Editing a minibinder against a putative quinol monooxygenase

The target is a putative quinol monooxygenase from Pseudomonadota.

Target sequence: MIKMTLSALALGLAGVGVTTIPAAAQTPAPTYRQLDAGEHALVVRFTVLPEQRENFLRVMKARIADSRTHPAVVDFRILATADPLVFQGFESFTSRAAFQEFARTPQSHAFLTEMKSILARYLEVSFLTPLP

Starting binder, 84 residues: SEERRRIRERLIRQVEEMIRELNDQMFDIRSIFYRLLAEIESEPGGSGEAAEELEEAYEEVRDELMDMVDELLEILMMLYMMDD

In silico complex, binder last:
């Protein structure tokens, strides 16, 4: 079964009058893999002040978009929980050294500075290693 | 070495406990701040100046505690990066 989609996963080109080329845009199958032994991961819990929830979402949306451009980043997923003020992040990187380089960027520093006024509890981080 | 690894793991746990304690302190101090603020605002002729001074003091303490957590997170990252 062939599924065609015009979602943001599609190329997003609005071509008028273009088109002797067939656009066989298919949504690719999701790619899944386990992290490799040298990769680095962490989980972060964000507990936000009620009055700062919308700011958190705005800031985090920008942070996620920025992370997509960084070669060190394998995963950068921020997920809601049943508590509307609590969010869980899963972040992974190509190596521990790559994580350190990412963490020391001006963008990461600016993000952490913004979190100081948004969070009710400061970052709760657990460092993780891939299963062998 | 195995001894170095065990020492590093113990230090990691100790730093994680310190961070947890600081976060608990931040939560407690904020609770104290709001109770004191409510007392100031409930007084006849309540003082906006006193409320502002209290807010500034709270923010300074909060910022210092958050800076301490930042420093401990840097130490935690260094401990995690060690291979000996």
């Amino acid at each position: 079964m062939i599924k065609m989609t015009l979602s943001a996963l599609a190329l997003g080109l609005a071509g008028v009058g273009v088109t002797t080329i067939p656009a066989a845009a298919q949504t690719p199958a999701p790619t899944y893999r386990q992290l490799d032994a040298g990769e680095h991961a962490l989980v972060v819990r964000f507990t936000v002040l009620p009055e700062q929830r919308e700011n958190f979402l705005r800031v985090m949306k920008a942070r996620i978009a920025d992370s997509r451009t960084h070669p060190a980043v394998v995963d950068f997923r921020i997920l809601a929980t049943a508590d509307p003020l609590v969010f869980q992040g899963f972040e992974s990187f190509t190596s521990r050294a790559a994580f350190q380089e990412f963490a020391r960027t001006p963008q990461s520093h600016a993000f952490l500075t913004e979190m100081k006024s948004i969070l009710a509890r400061y970052l709760e981080v657990s460092f993780l290693t891939p299963l062998p | 070495s195995e001894e170095r690894r065990r020492i590093r793991e113990r230090l990691i746990r100790q730093v994680e406990e310190m961070i947890r304690e600081l976060n608990d302190q931040m939560f407690d101090i904020r609770s104290i701040f709001y109770r004191l603020l409510a007392e100031i605002e409930s007084e006849p002729g309540g003082s906006g100046e006193a409320a502002e001074e209290l807010e500034e003091a709270y923010e300074e303490v909060r910022d210092e505690l958050m800076d301490m957590v930042d420093e401990l997170l840097e130490i935690l990252m260094m401990l995690y990066m060690m291979d000996d």

All structures and outcomes here are computed predictions, and none has been tested by experiment.

1. Problem: The reference, meaning the best design so far, begins as the starting binder. Its Leu73, in helix 2, rests against target Val125. Is the Leu73Phe variant an improvement for binding the target? Solution: Yes, a large predicted improvement, and it becomes the reference. Phe73 keeps Val125 and also reaches target Tyr122, probably because a broad ring covers more of this patch. Binder Arg62 gains a hydrogen bond to the target's Lys116 backbone, and binder Met66 trades Lys116 for Leu119 and Arg121.

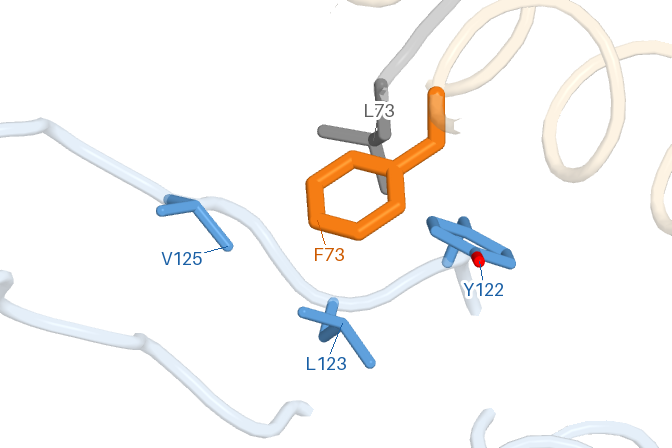
Leu73Phe beside target Tyr122 and Val125, with the old side chain gray, the new one orange and target residues blue. These views use one predicted model apiece and draw its polar contacts as dashes; the text follows the consensus of the predictions, so the two can differ.

2. Problem: Binder Tyr80, late in helix 2, lies against target Phe127. Can Tyr80Arg be regarded as beneficial for engaging the target? Solution: No, it is predicted to be highly detrimental and is dropped. The binder has no reliable placement, so there are no new contacts to read. A positive charge may be unwelcome so near target Arg96.

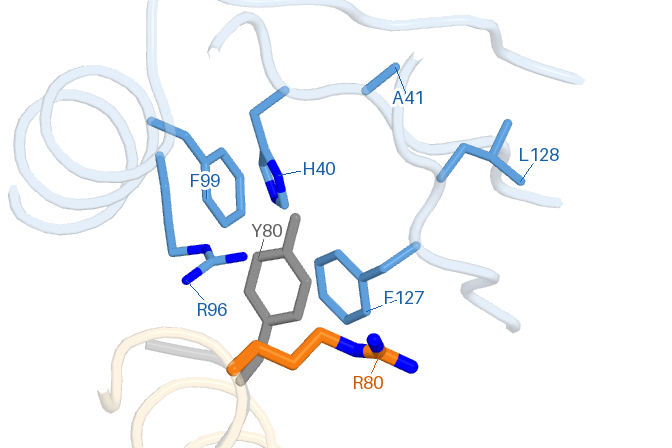
Tyr80Arg with target His40, Arg96, Phe99 and Phe127.

3. Problem: Binder Asp24, in helix 1, forms a salt bridge with target Arg121. Is Asp24Glu likely to hurt the interaction? Solution: Yes, the prediction is that it hurts, so Asp24 stays. Glu24 makes no lasting target contact, although binder Met66 regains Lys116. The charge is unchanged, which suggests that the extra methylene puts the carboxylate out of position.

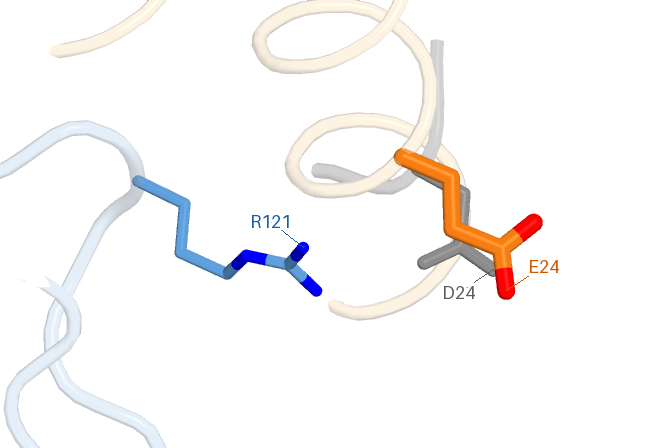
Asp24Glu with target Arg121.

4. Problem: Binder Tyr34, in helix 1, only grazes target Glu51. Is the Tyr34Ser variant an improvement over the reference? Solution: No, its predicted binding is on par, and the reference stands. Ser34 has no persistent contact with the target. The large ring apparently contributes little at this edge of the interface.

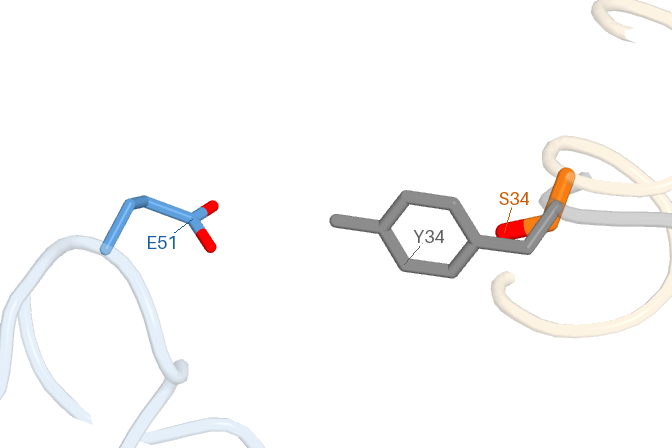
Tyr34Ser with target Glu51.

5. Problem: Binder Met26, in helix 1, lightly brushes target Ala120, Arg121 and Tyr122. Can Met26Lys be regarded as beneficial? Solution: No, it is computed to be very detrimental and is discarded. The complex no longer has a dependable arrangement. Lysine may bring a positive charge too near Arg121, or into a sheltered space that suits nonpolar methionine. Light contact does not make a position free to change.

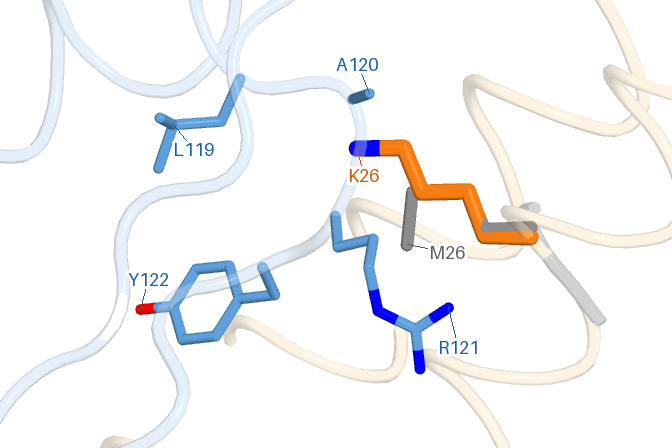
Met26Lys with target Ala120, Arg121 and Tyr122.

6. Problem: Binder Asp67 pairs with target Lys116, Phe73 touches target Tyr122 and Val125, and Asp83, in the tail after helix 2, pairs with target Arg96. Is Asp67Leu+Phe73Arg+Asp83Asn likely to hurt the interaction? Solution: Yes, it is expected to hurt badly, and none of the edits is kept. No trustworthy bound position emerges. Removing two salt bridges and putting a charge on a nonpolar patch are all plausible causes, but their effects cannot be separated.

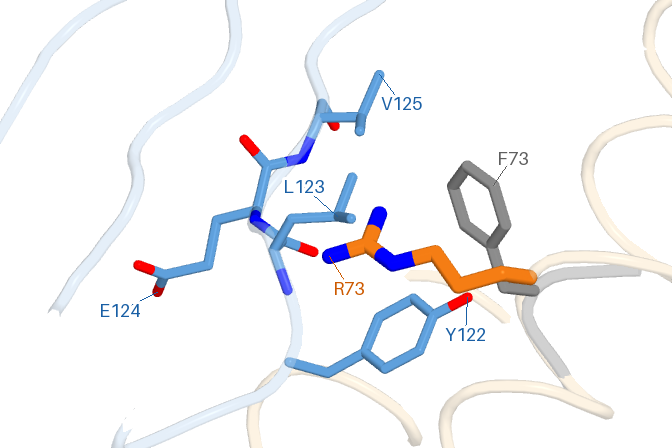
Phe73Arg, laid onto the earlier design's pose, with target Tyr122, Glu124 and Val125.

7. Problem: Binder Val69, in helix 2, sits against target Tyr122. Is the Val69Ala variant an improvement for binding? Solution: Yes, a predicted improvement, and it becomes the reference. Ala69 still touches Tyr122, while binder Phe27 loses contact with target Arg121. These contacts do not explain the gain. Alanine favors a helix more than valine does, and it may leave more room for the tyrosine ring.

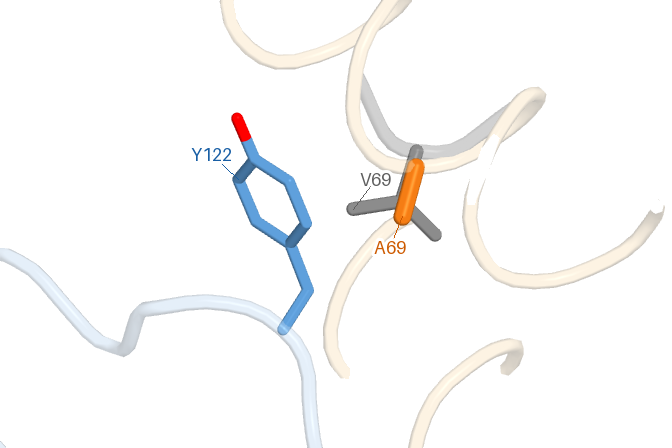
Val69Ala with target Tyr122.

8. Problem: Binder Arg62, in helix 2, hydrogen-bonds to the target backbone at Lys116 and Leu119. Can Arg62His be regarded as beneficial? Solution: No, it is predicted to be inconsequential, so Arg62 stays in the reference. His62 keeps the bond to Leu119 and leans on target Ala120, but lacks the bond to Lys116. Either the changes balance or these contacts count for little.

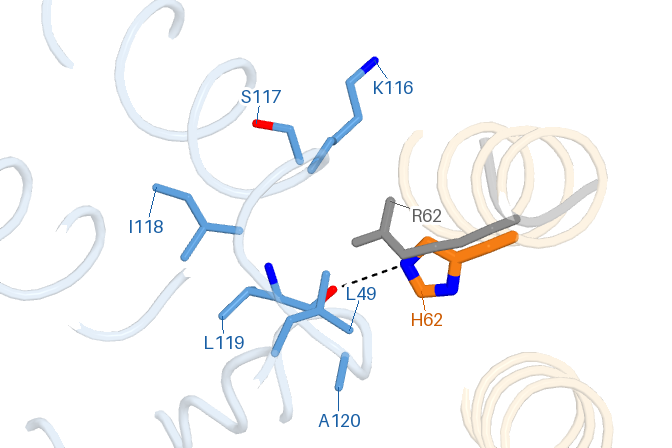
Arg62His with target Lys116, Leu119 and Ala120.

9. Problem: Binder Tyr80 still rests on target Phe127. Is Tyr80Glu likely to hurt the interaction? Solution: No, the modelled interaction stays about the same, and Tyr80 is retained. Glu80 touches Phe127, and its backbone hydrogen-bonds to target Arg96, while binder Met81 loses contact with that arginine. The ring therefore seems dispensable here, and the setback with Tyr80Arg more likely reflects positive charge.

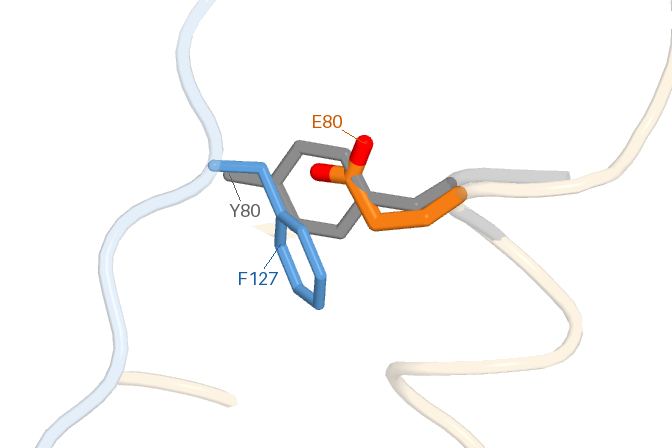
Tyr80Glu with target Phe127.

10. Problem: Binder Arg62 has its hydrogen bonds to the backbone of target Lys116 and Leu119. Is the Arg62Met variant an improvement over the reference? Solution: No, it is computed to be on par and is not adopted. Met62 holds no steady contact, and binder Arg30 loses a salt bridge to target Glu51. Together with the histidine result, this suggests that the bonds from position 62 add little.

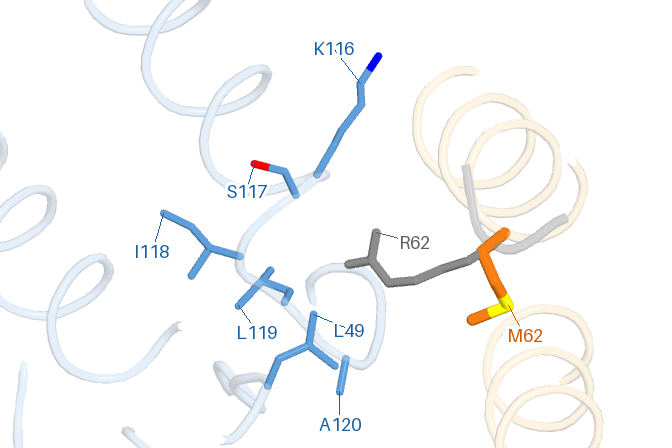
Arg62Met with target Lys116, Leu119 and Ala120.

11. Problem: Binder Arg20, in helix 1, just skims target Arg121. Can Arg20Glu be regarded as beneficial? Solution: No, the predicted effect is negligible, and the reference is unchanged. Glu20 forms no lasting contact, though binder Ile19 now meets target Tyr122. Reversing a charge near an arginine looks attractive, but this side chain is probably too peripheral to pair with it.

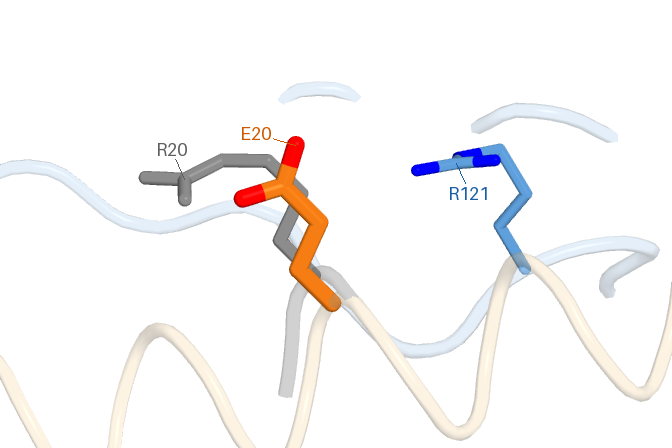
Arg20Glu with target Arg121.

12. Problem: Binder Asn23, in helix 1, nestles against target Arg121 and Tyr122 and hydrogen-bonds to the Tyr122 backbone. Is Asn23Ile likely to hurt the interaction? Solution: Yes, it is predicted to hurt severely, so Asn23 stays. The binder's position on the target becomes uncertain. Isoleucine's side chain cannot form hydrogen bonds, so it probably leaves a target backbone group without a partner, and its branching may crowd the loop.

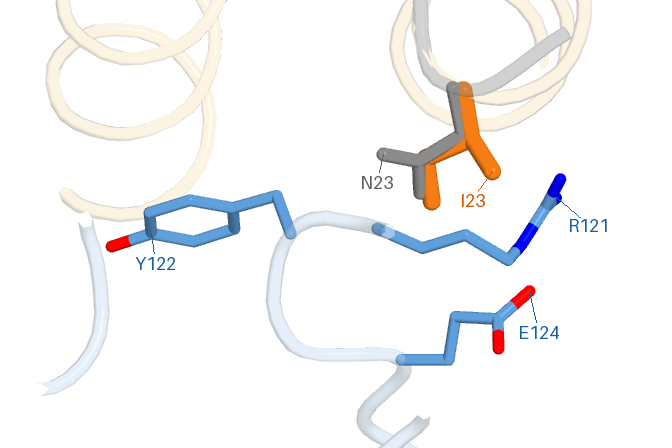
Asn23Ile, laid onto the earlier design's pose, with target Arg121 and Tyr122.

13. Problem: Binder Met81, at the end of helix 2, touches target Arg96, Phe99 and Gln100. Is the Met81Phe variant an improvement for binding? Solution: Yes, a computed improvement, and it becomes the reference. Phe81 keeps all three contacts and adds a hydrogen bond from its backbone to Arg96. Binder Tyr80 now touches and hydrogen-bonds to target His40, and binder Ile19 meets target Tyr122. A rigid ring may seat this end of the helix more snugly than flexible methionine.

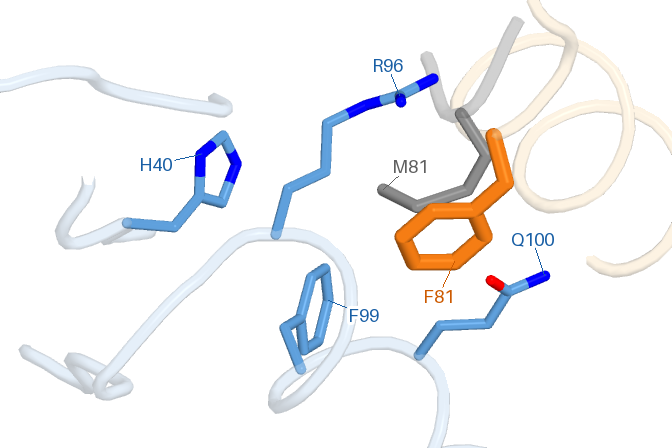
Met81Phe with target His40, Arg96, Phe99 and Gln100.

14. Problem: Binder Phe81 lies against target Arg96, Phe99 and Gln100, with its backbone bonded to Arg96. Can Phe81Arg be regarded as beneficial? Solution: No, it is predicted to be detrimental, and Phe81 remains. Arg81 keeps only Gln100 and comes close to target Arg104, while binder Tyr80 loses target His40 and Phe99. Charge repulsion and lost packing probably both contribute.

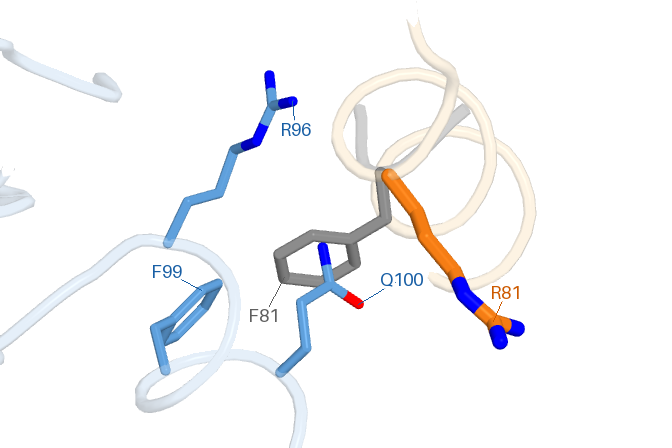
Phe81Arg with target Arg96, Phe99 and Gln100.

15. Problem: Binder Asn23 touches target Arg121 and bonds to the Tyr122 backbone, Arg62 bonds to the target backbone at Lys116 and Leu119, and Asp67 pairs with target Lys116. Is Asn23Tyr+Arg62Asp+Asp67Trp likely to hurt the interaction? Solution: Yes, a large loss is predicted, and the variant is dropped. It has no well-defined bound arrangement. The sensitivity seen with Asn23Ile makes bulky Tyr23 a suspect, but the lost Asp67 salt bridge or the new charge at 62 could also be responsible.

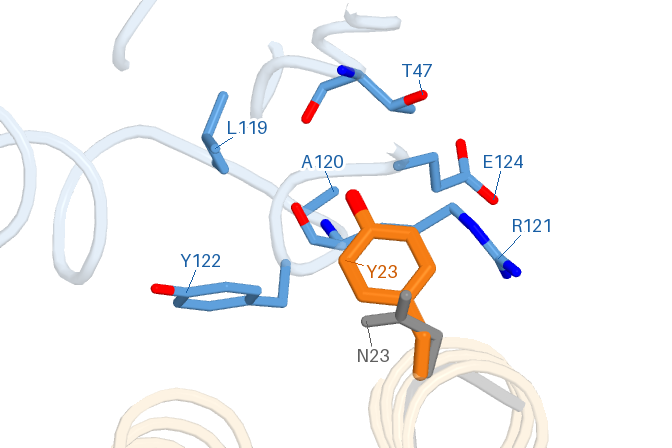
Asn23Tyr, laid onto the earlier design's pose, with target Ala120, Arg121 and Tyr122.

16. Problem: Binder Phe27 and Phe33, in helix 1, have no steady target contact, while Arg62 bonds to the backbone of target Lys116 and Leu119. Is the Phe27Asp+Phe33Tyr+Arg62His variant an improvement over the reference? Solution: Yes, a predicted improvement, and all three edits are carried forward. Asp27 lies against target Arg121 and forms a salt bridge, Tyr33 makes no lasting contact, and His62 bonds to Leu119 and touches Ala120. Binder Arg30 shifts from target Leu49 and Glu51 to Ala120. The new salt bridge is a plausible reason, since Arg62His alone was neutral earlier, but no variant isolates Phe27Asp.

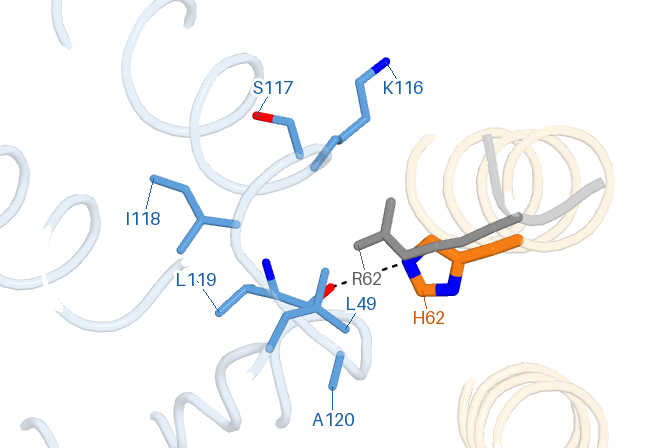
Arg62His with target Lys116, Leu119 and Ala120.

17. Problem: Binder Phe73 spans target Tyr122 and Val125. Can Phe73His be regarded as beneficial? Solution: No, it is computed to make little difference, and Phe73 stays. His73 keeps Tyr122 but not Val125, and binder Phe81 loses its backbone bond to target Arg96. A flat ring against Tyr122 may be what matters most here, which would also fit the earlier gain over leucine.

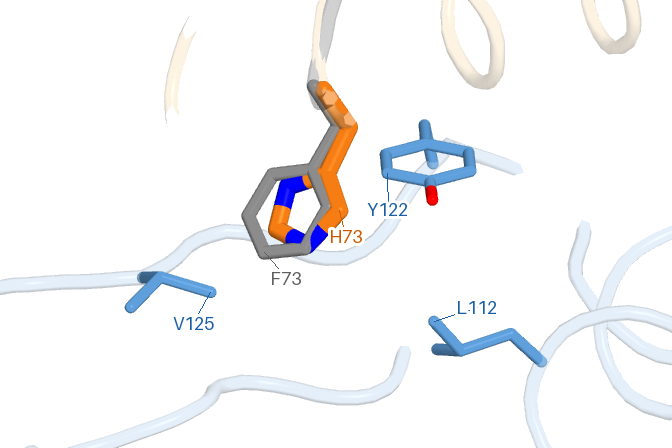
Phe73His with target Leu112, Tyr122 and Val125.

18. Problem: Binder Leu76, in helix 2, rests against target Phe127. Is Leu76Ile likely to hurt the interaction? Solution: No, the predicted interaction is about the same, and Leu76 is kept. Ile76 touches Phe127 too, so this spot seems to accept either shape of a medium-sized nonpolar side chain.

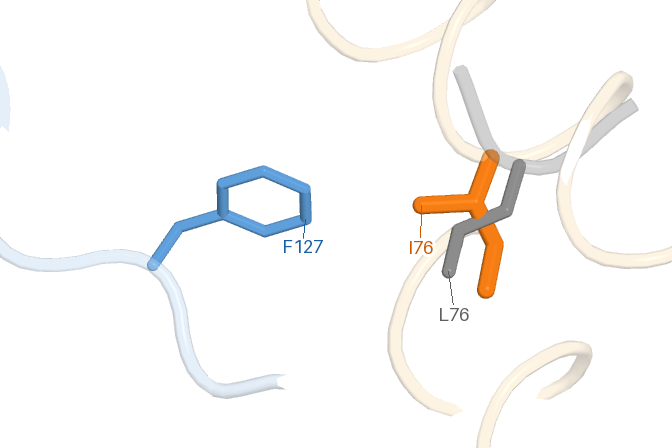
Leu76Ile with target Phe127.

The best design overall is variant 16, which carries Phe27Asp+Phe33Tyr+Arg62His+Val69Ala+Leu73Phe+Met81Phe. It is predicted to bind far better than the starting binder, with a confidently modelled interface.

Final binder: SEERRRIRERLIRQVEEMIRELNDQMDDIRSIYYRLLAEIESEPGGSGEAAEELEEAYEEVHDELMDMADELFEILMMLYFMDD

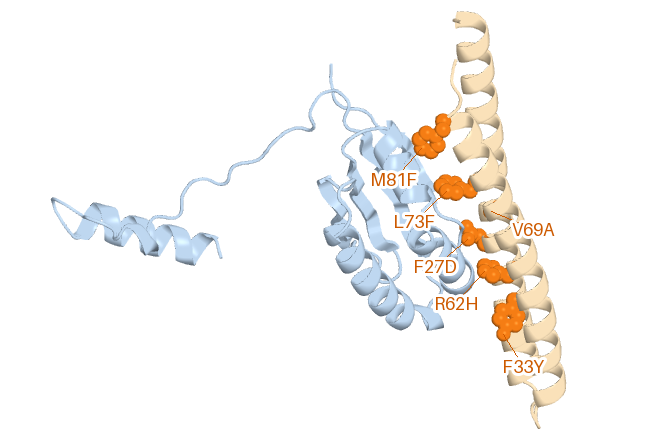
The whole final complex, with the target pale blue, the binder pale orange and side chains that differ from the start as orange spheres.

The predictions favor a binder that surrounds target Tyr122 and Arg121. Around Tyr122, they favor a ring at binder position 73, a small side chain at 69, methionine at 26 and asparagine at 23 to bond with the target backbone. Arg121 is met by short acidic side chains at 24 and 27, though the evidence for 27 comes from a combined edit. Binder Asp67 and Asp70 pair with target Lys116, and Met66 lies against the same region, but none of these is tested alone.

At the far end of helix 2, the predictions favor phenylalanine at binder position 81, against target Arg96, Phe99 and Gln100. Target Phe127 accepts leucine or isoleucine at 76 and tyrosine or glutamate at 80. Binder positions 20, 34 and 62 tolerate the single edits tried. The predictions argue against positive charge at 26, 80 or 81, lengthening Asp24 to glutamate, and giving up the hydrogen-bonding side chain of Asn23.